The target is an archaeal ASCH domain-containing protein.

Target sequence: MRFDVECVKQCLIEKGKVFTVRSYCLANANVYVDGVGICRRIRGFEVKQKSDLKKFVKLSGFGSVEEWWDKVSEFYGNKRKWLYLVKRL

Starting nanobody (VHH) sequence: QVKLEESGGGSVQAGGSLRLSCAASGHTGRYSVMGWFRQVPGKEREGVARIFIIPDIAWYADSVRDRFTISQDNAKNTVYLQMNSLKLEDTAIYYCTLLIDREYEPNGEYEVWGQGTQVTVSS

In silico complex, binder last:
């Protein structure tokens, strides 16, 4: 599993878990994260709007939901998106 | 076999409160996400509230934000939906859902749904 945004990867390294958004609907799985090791990716729910992320920002690596949403929009635009929890095993 | 039992539904006047409960029974494995959906007959189901069991963080639909609260009691394998300031448009069948994580299987989860509990809000 790849993390292109450094603040997100650092959250996973420092806190052992991170919320992240992807444009695929994927089942739960063990995933390898470069520089971290084996993690568990847990599927949450579809993200349709910025307010869906507000409560999760403290475990996202972003300083605000606005910053997080701007990045999500940059990567995915209007594509369907899902929230995941990734935790280090 | 995992089963979900919803309770706490019923009739209430607008502005009133109800508390729904959802108890999981059977061999459940690890819960990852629990939540509530609702359905008005003839319409599609809509998400109401969902919670990651760990780290205990909840999401709410905009239509119920600040009025509804989802919570959990892991010792009882139970999730609750506290519904305050109920409106006529909250009338629906409410379904509990549970996403079970099969951590022992590298790729796996499955979702369980309850039978539903009726909530009716009258003026």
């Amino acid at each position: 599993m790849r993390f292109d945004v450094e603040c997100v990867k650092q959250c996973l390294i420092e806190k052992g878990k991170v919320f992240t958004v992807r444009s695929y609907c994927l089942a739960n799985a063990n995933v390898y994260v470069d520089g971290v090791g084996i993690c568990r990716r847990i599927r949450g729910f579809e993200v349709k709007q910025k307010s869906d992320l507000k409560k999760f920002v403290k475990l996202s690596g972003f300083g605000s939901v606005e910053e997080w949403w701007d990045k999500v929009s940059e990567f995915y635009g209007n594509k369907r998106k899902w929230l995941y929890l990734v935790k280090r095993l | 076999q995992v089963k979900l039992e919803e309770s706490g539904g019923g009739s209430v006047q607008a502005g009133g409160s109800l508390r729904l409960s959802c108890a999981a029974s059977g061999h459940t494995g690890r819960y990852s996400v629990m939540g509530w959906f609702r359905q008005v007959p003839g319409k599609e189901r809509e998400g109401v509230a969902r919670i990651f069991i760990i780290p205990d963080i909840a999401w709410y639909a905009d239509s119920v934000r600040d009025r509804f609260t989802i919570s959990q009691d892991n010792a009882k394998n139970t999730v609750y939906l506290q519904m305050n300031s109920l409106k006529l448009e909250d009338t629906a069948i409410y379904y509990c859902t549970l996403l079970i994580d099969r951590e022992y299987e590298p790729n796996g989860e499955y979702e369980v749904w309850g039978q539903g509990t009726q909530v009716t809000v009258s003026s």

All structures here are computed models, and the binding outcomes drawn from them are predictions, not measurements.

## Variant 1

Phe52Leu/Pro106Ala ranks far worse than the starting design, which is the first template. The binder's Phe52, in CDR2, rests on a largely hydrophobic patch of target Phe19, Gly44, Phe45, Phe56, Leu83 and Leu85. In CDR3, the Pro106 backbone hydrogen-bonds to target Asn30 and Arg40. The variant cannot be placed reliably, perhaps because leucine underfills the patch or alanine loosens the loop.

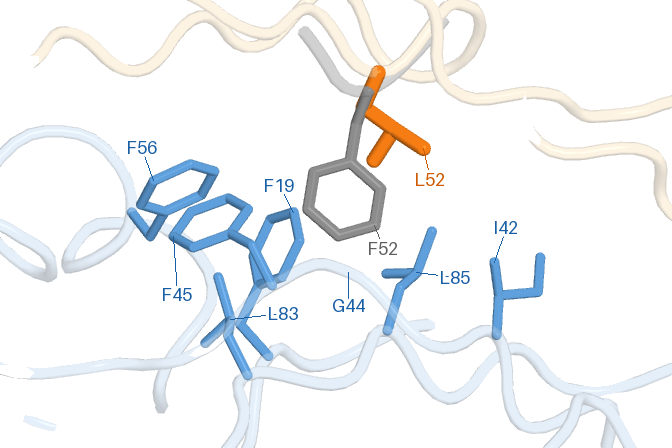
Phe52Leu overlaid on the template's pose near target Phe19, Phe45 and Phe56, with the old side chain gray, the new one orange and target residues blue. Each close-up shows one of several predicted models, with close polar atoms joined by dashes; the text goes by what most predictions agree on, which may be fewer bonds.

## Variant 2

With Arg50Trp/Phe52Met/Trp59Asn/Asp101Val, predicted binding is far weaker. The template's CDR2 residues Arg50, Phe52 and Trp59 all lie against target Phe45, while Asp101 in CDR3 forms a salt bridge with target Arg40. No dependable complex emerges, and the effects on packing and charge cannot be separated.

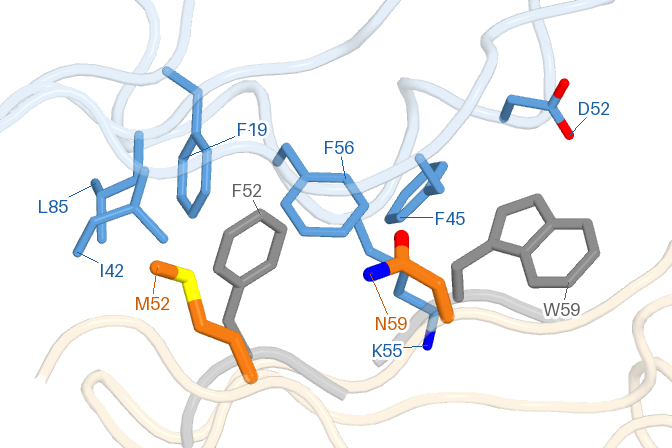
Phe52Met/Trp59Asn on the template's pose, near target Phe19, Phe45, Asp52 and Phe56.

## Variant 3

Ile57Gln/Glu103Leu is predicted to bind much more weakly. Ile57 in CDR2 normally sits against target Phe19, Lys55 and Phe56, whereas Glu103 in CDR3 only grazes target Arg40 and Leu89. A polar amide may suit the aromatic patch poorly, although the variant's placement is too uncertain to show this.

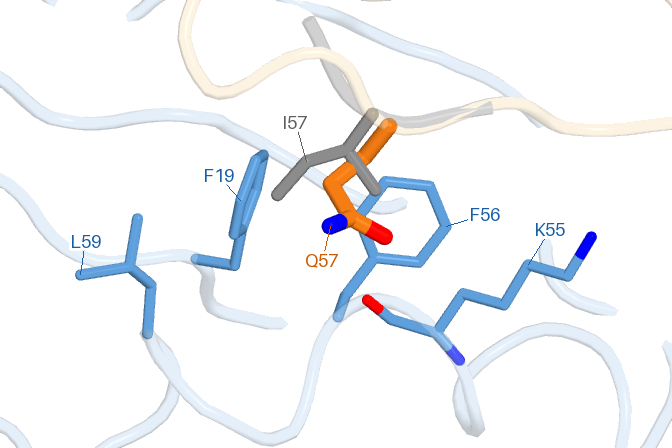
Ile57Gln beside target Phe19, Lys55 and Phe56.

## Variant 4

The modelled interface deteriorates sharply with Ala58Val/Asn107Asp. In the template, Ala58 (CDR2) brushes target Lys55 and Phe56, and Asn107 (CDR3) brushes target Asn28 and Ala29. Such light contacts do not explain why the variant has no clear binding mode.

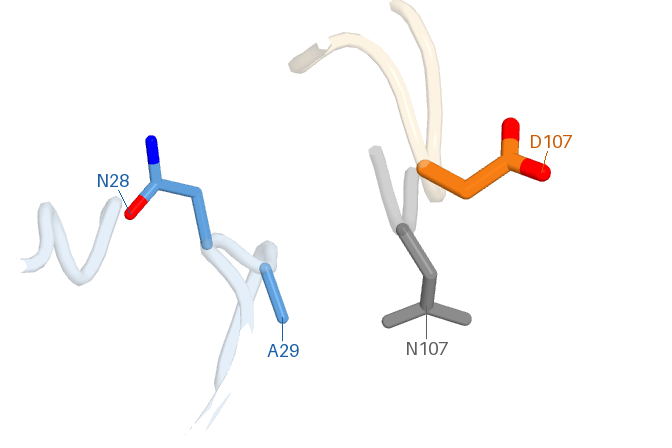
Asn107Asp next to target Asn28 and Ala29.

## Variant 5

Arg50Val/Trp59Ile ranks far worse. Both original side chains contact target Phe45, and Trp59 also covers target Phe56 and hydrogen-bonds to target Asp52. The shorter, branched replacements probably cannot span this surface, and isoleucine has no side-chain hydrogen-bond donor. The binder's position becomes uncertain.

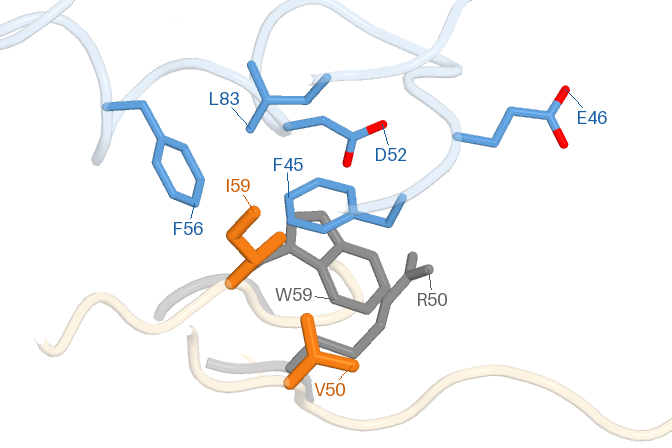
Arg50Val/Trp59Ile on the template's pose, near target Phe45, Asp52 and Phe56.

## Variant 6

Ile54Val/Glu109Asp is predicted to bind much more tightly and becomes the template. Each change trims one carbon while keeping the chemistry. Val54 in CDR2 stays at the fringe of target Lys17 and Leu85. Asp109 in CDR3, like the glutamate, lies against target Ala27 and Asn28, hydrogen-bonds to the Asn28 backbone and forms a salt bridge with target Arg43. The shorter acid may do this with less flexibility to lose, but the unchanged contacts do not reveal which change matters.

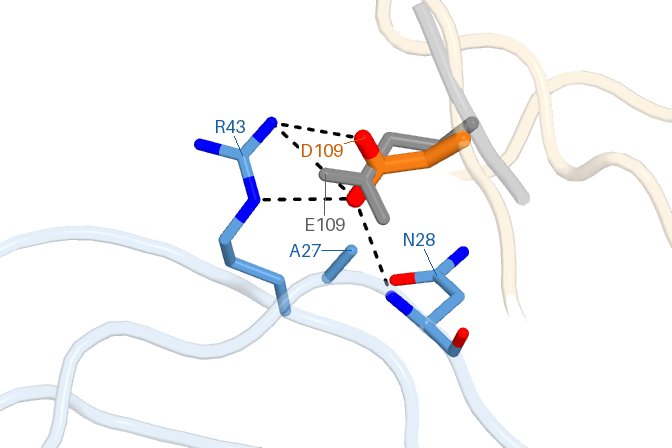
Glu109Asp with target Ala27, Asn28 and Arg43.

## Variant 7

For Gly29Ile/Arg102Tyr, predicted binding is far weaker than for the new template. Gly29 in CDR1 has no persistent target contact, and Arg102 in CDR3 bonds to target Arg40 through its own backbone, as tyrosine could too. The lack of a reliable complex may reflect a CDR1 shape that needs glycine, though that change is not isolated.

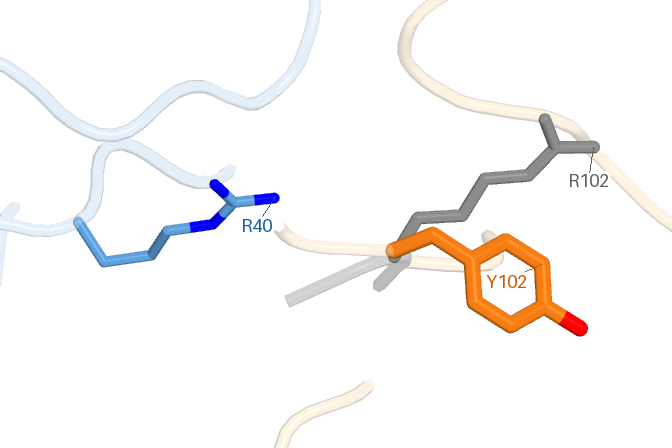
Arg102Tyr beside target Arg40.

## Variant 8

Leu99Phe/Glu105Trp, both in CDR3, ranks worse. Leu99 fits against target Arg43, but phenylalanine only skims it and target Asn28. Trp105 loses the backbone hydrogen bond to target Arg40, and binder Gly108 loses its own to target Asn28. Binder Phe52 and Asp109 also slip off target Phe45 and Ala27, respectively. The larger rings seem to shift the fit, outweighing new contacts such as those of binder Tyr31 with target Ile42 and Lys87.

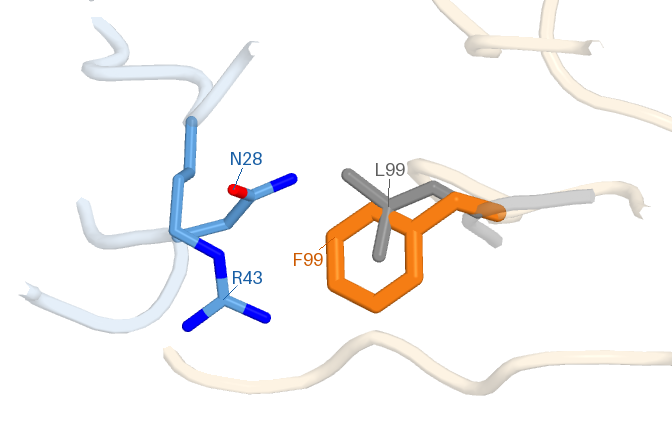
Leu99Phe near target Asn28 and Arg43.

## Variant 9

Ile57Trp/Arg102Glu makes the modelled interface deteriorate badly. The template's Ile57 nestles against target Lys55 and Phe56, where tryptophan may be too bulky. Glu102 reverses the charge of a residue whose backbone bonds to target Arg40. Without a trustworthy pose, either change could be responsible.

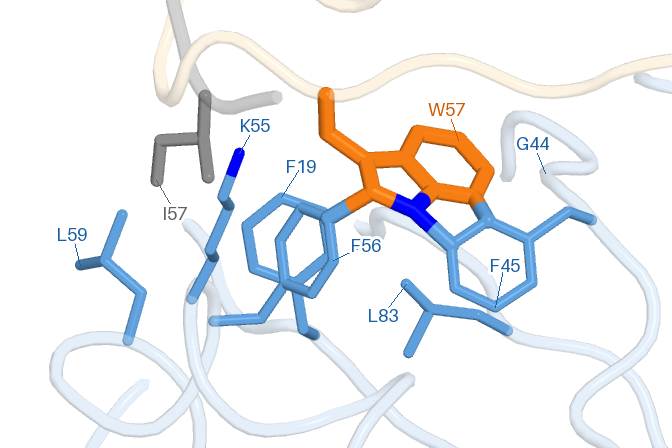
Ile57Trp among target Phe19, Phe45, Lys55 and Phe56.

## Variant 10

Predicted binding is much weaker with Val33Thr/Asp101Val. Val33 in CDR1 makes only glancing contact with target Arg43, but Asp101 hydrogen-bonds to target Asn28 and pairs with target Arg40. A valine side chain can do neither, so losing the acid is the likelier reason that no convincing complex forms.

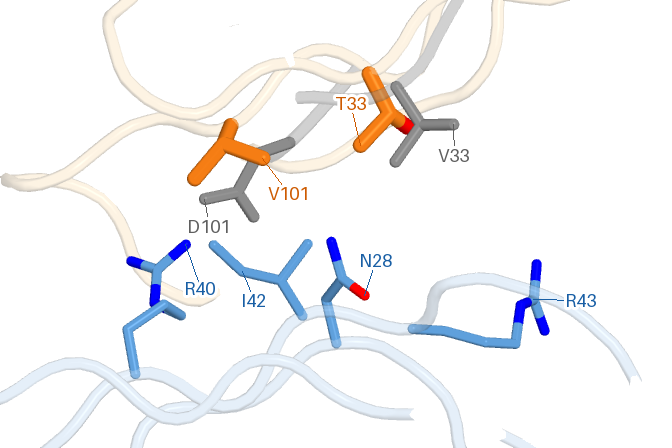
Val33Thr/Asp101Val with target Asn28, Arg40 and Arg43.

## Variant 11

Glu105Ser/Asn107Asp ranks far worse. The template's Glu105 bonds through its backbone to target Arg40, and Asn107 lightly touches target Asn28 and Ala29. As in variant 4, the binder cannot be placed with confidence. This casts suspicion on the shared Asn107Asp, possibly through an effect on CDR3 shape.

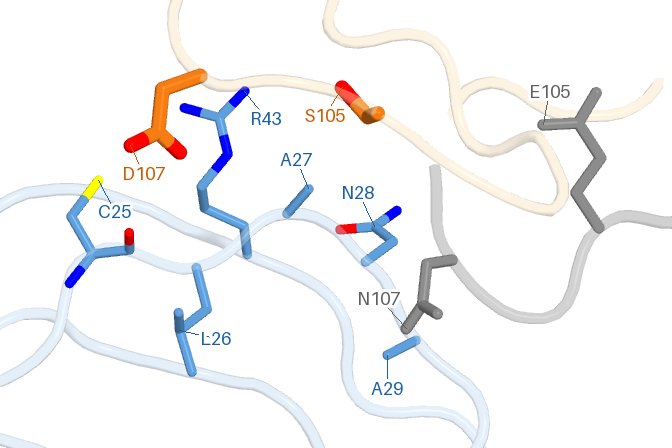
Glu105Ser/Asn107Asp on the template's pose, near target Ala27, Asn28 and Ala29.

## Variant 12

Ser32Asn/Phe52Leu/Leu99Trp/Arg102Trp is predicted to bind far more weakly. In the template, Ser32 (CDR1) meets target Ile42, Phe52 fills the hydrophobic patch, Leu99 meets target Arg43 and the Arg102 backbone bonds to target Arg40. Shrinking Phe52 while enlarging the others may spoil the fit, but there is no reliable pose to confirm it.

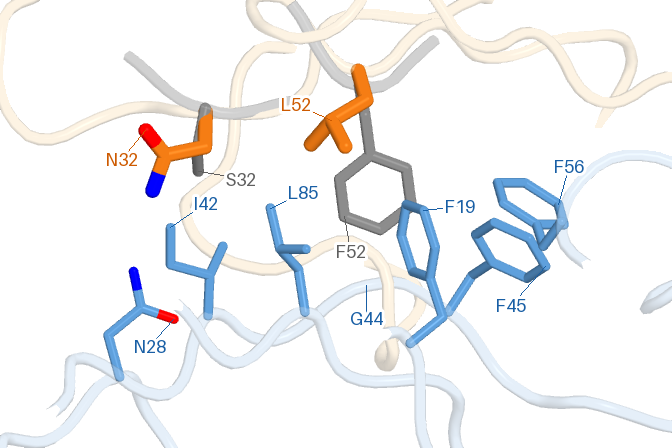
Ser32Asn/Phe52Leu on the template's pose, near target Phe19, Ile42 and Phe45.

## Variant 13

With Phe52Leu/Gly108Thr, the modelled interface deteriorates severely. The Gly108 backbone hydrogen-bonds to target Asn28 and Arg40, in a geometry that threonine may not tolerate. Leucine again removes the binder's ring from the hydrophobic patch, and again no clear binding mode remains. The pattern implicates Phe52Leu without isolating it.

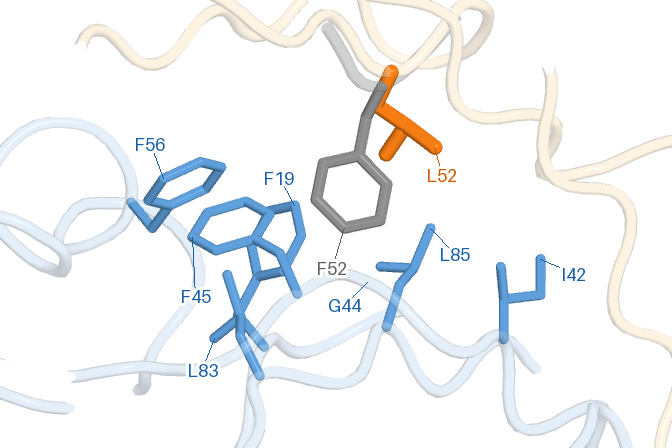
Phe52Leu on the template's pose, facing target Phe19, Phe45, Phe56 and Leu85.

## Variant 14

Ile100Val/Tyr104Asp ranks better, and both changes join the template. Neither CDR3 position makes steady contact with the target before or after, so contacts do not explain the gain. An effect on loop shape is possible, as is a benefit from negative charge on a loop that faces target arginines.

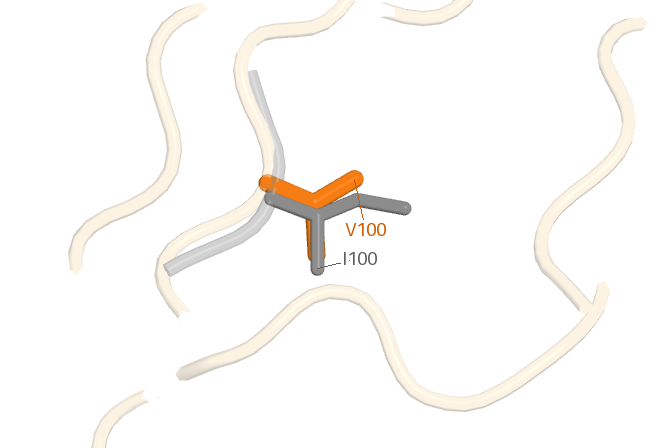
Ile100Val, with no target residue close enough to draw.

## Variant 15

Ile57Val/Asp101Glu gives far weaker predicted binding than the updated template. Val57 still meets target Lys55 and Phe56 but no longer reaches Phe19. Glu101 keeps the salt bridge to target Arg40 and adds one to Lys87, yet loses the hydrogen bond to target Asn28.

Elsewhere, binder Arg50 and Phe52 come off target Phe45, and binder Leu99 comes off target Arg43. Target Asp52 gains a salt bridge with binder Arg65 but also lies near the like-charged binder Asp62. The new ion pairs apparently do not compensate for the poorer fit.

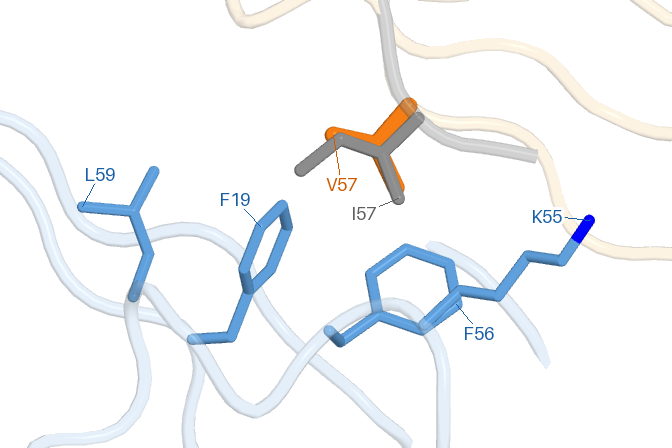
Ile57Val beside target Phe19, Lys55 and Phe56.

## Variant 16

Phe52Arg/Asn107Ser ranks much worse. Arginine brings a charge to the hydrophobic patch that Phe52 occupies, which probably accounts for the lack of a credible pose. Asn107 only skirts target Asn28, Ala29 and Arg40, although its replacement may contribute.

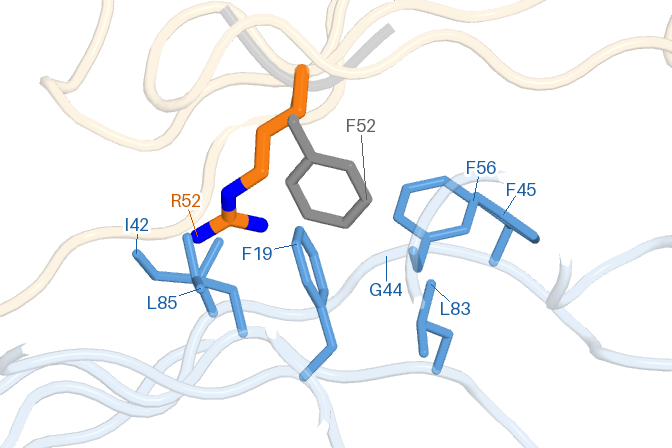
Phe52Arg on the template's pose, among target Phe19, Phe45, Phe56 and Leu83.

## Variant 17

Arg102Tyr/Glu105Ser is predicted to bind more weakly. Ser105 preserves the backbone hydrogen bond to target Arg40, whereas Tyr102 loses its own and makes only light contact. Binder Arg50 also leaves target Phe45. The losses suggest a shift in fit that cannot be assigned to either change alone.

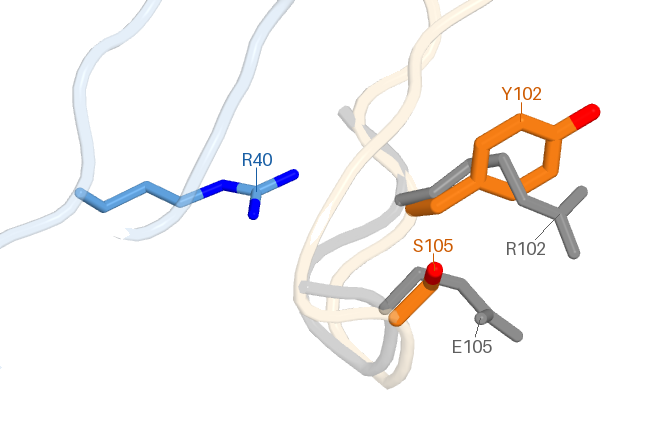
Arg102Tyr/Glu105Ser around target Arg40.

## Variant 18

With Arg30Lys/Tyr31Ile/Arg102Tyr/Tyr110Glu, the modelled interface improves, and all four changes are kept. Here Tyr102 retains the backbone bond to target Arg40, so tyrosine itself appears tolerable. Positions 30 (CDR1) and 110 (CDR3) have no lasting target contact before or after. Ile31 gives up the tyrosine's contacts with target Ile42 and Lys87, and binder Ile57 leaves target Phe19.

Meanwhile, binder Glu103 gains a salt bridge with target Lys87. Removing the Tyr31 ring may free that lysine, and a more negative CDR3 may suit this basic surface, but no single change can be credited.

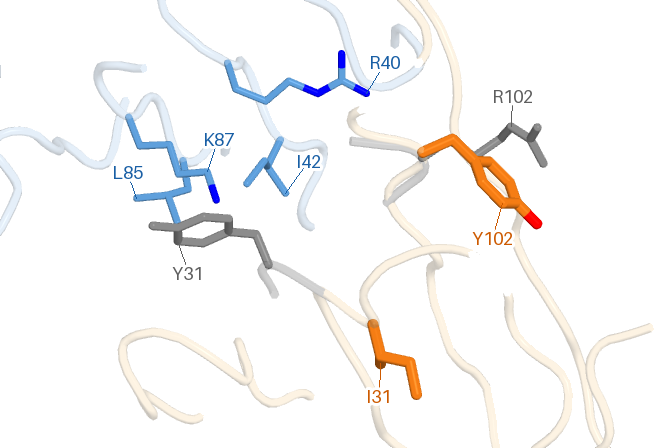
Tyr31Ile/Arg102Tyr near target Arg40, Ile42 and Lys87.

## The resulting design

Variant 18 is the overall best and ranks far better than the start, with a confidently predicted interface. It carries Arg30Lys/Tyr31Ile/Ile54Val/Ile100Val/Arg102Tyr/Tyr104Asp/Glu109Asp/Tyr110Glu.

Final sequence: QVKLEESGGGSVQAGGSLRLSCAASGHTGKISVMGWFRQVPGKEREGVARIFIVPDIAWYADSVRDRFTISQDNAKNTVYLQMNSLKLEDTAIYYCTLLVDYEDEPNGDEEVWGQGTQVTVSS

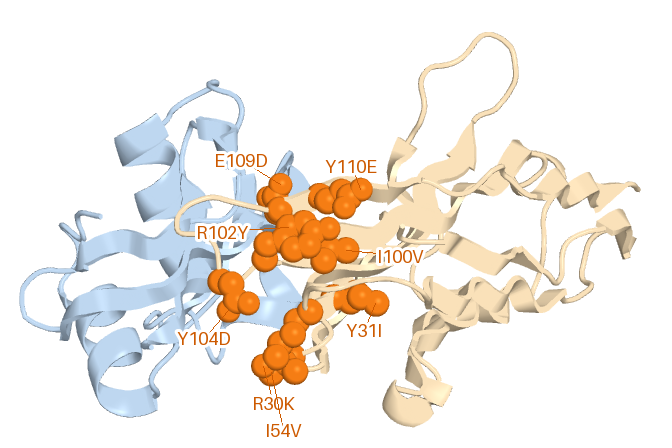
The final complex, with the target pale blue, the binder pale orange and side chains that differ from the start as orange spheres.

## What the predictions favor

The predictions favor a CDR2 that closely covers the target's hydrophobic patch around Phe19, Phe45 and Phe56. The binder does this with aromatic Phe52 and Trp59, nonpolar Pro55 and Ile57, and the long side chain of Arg50. At the edge, binder Trp59 hydrogen-bonds to target Asp52, and framework Asp62 to target Gln49 and Ser51.

In CDR3, they favor short acids at 101 and 109, paired with target Arg40 and Arg43, along with Glu103 opposite target Lys87 and Leu99 against target Arg43. The binder's backbone at 102, 105, 106 and 108 bonds to target Asn28, Asn30 and Arg40, so the Pro106–Asn107–Gly108 segment seems best preserved.

Changes to avoid include replacing the CDR2 aromatics, Ile57 or Asp101, and enlarging Leu99, although each is seen only alongside other changes. The predicted gains come from variants that combine small trims or changes at peripheral positions, often making CDR3 more negative, while keeping the chemistry of the main contacts.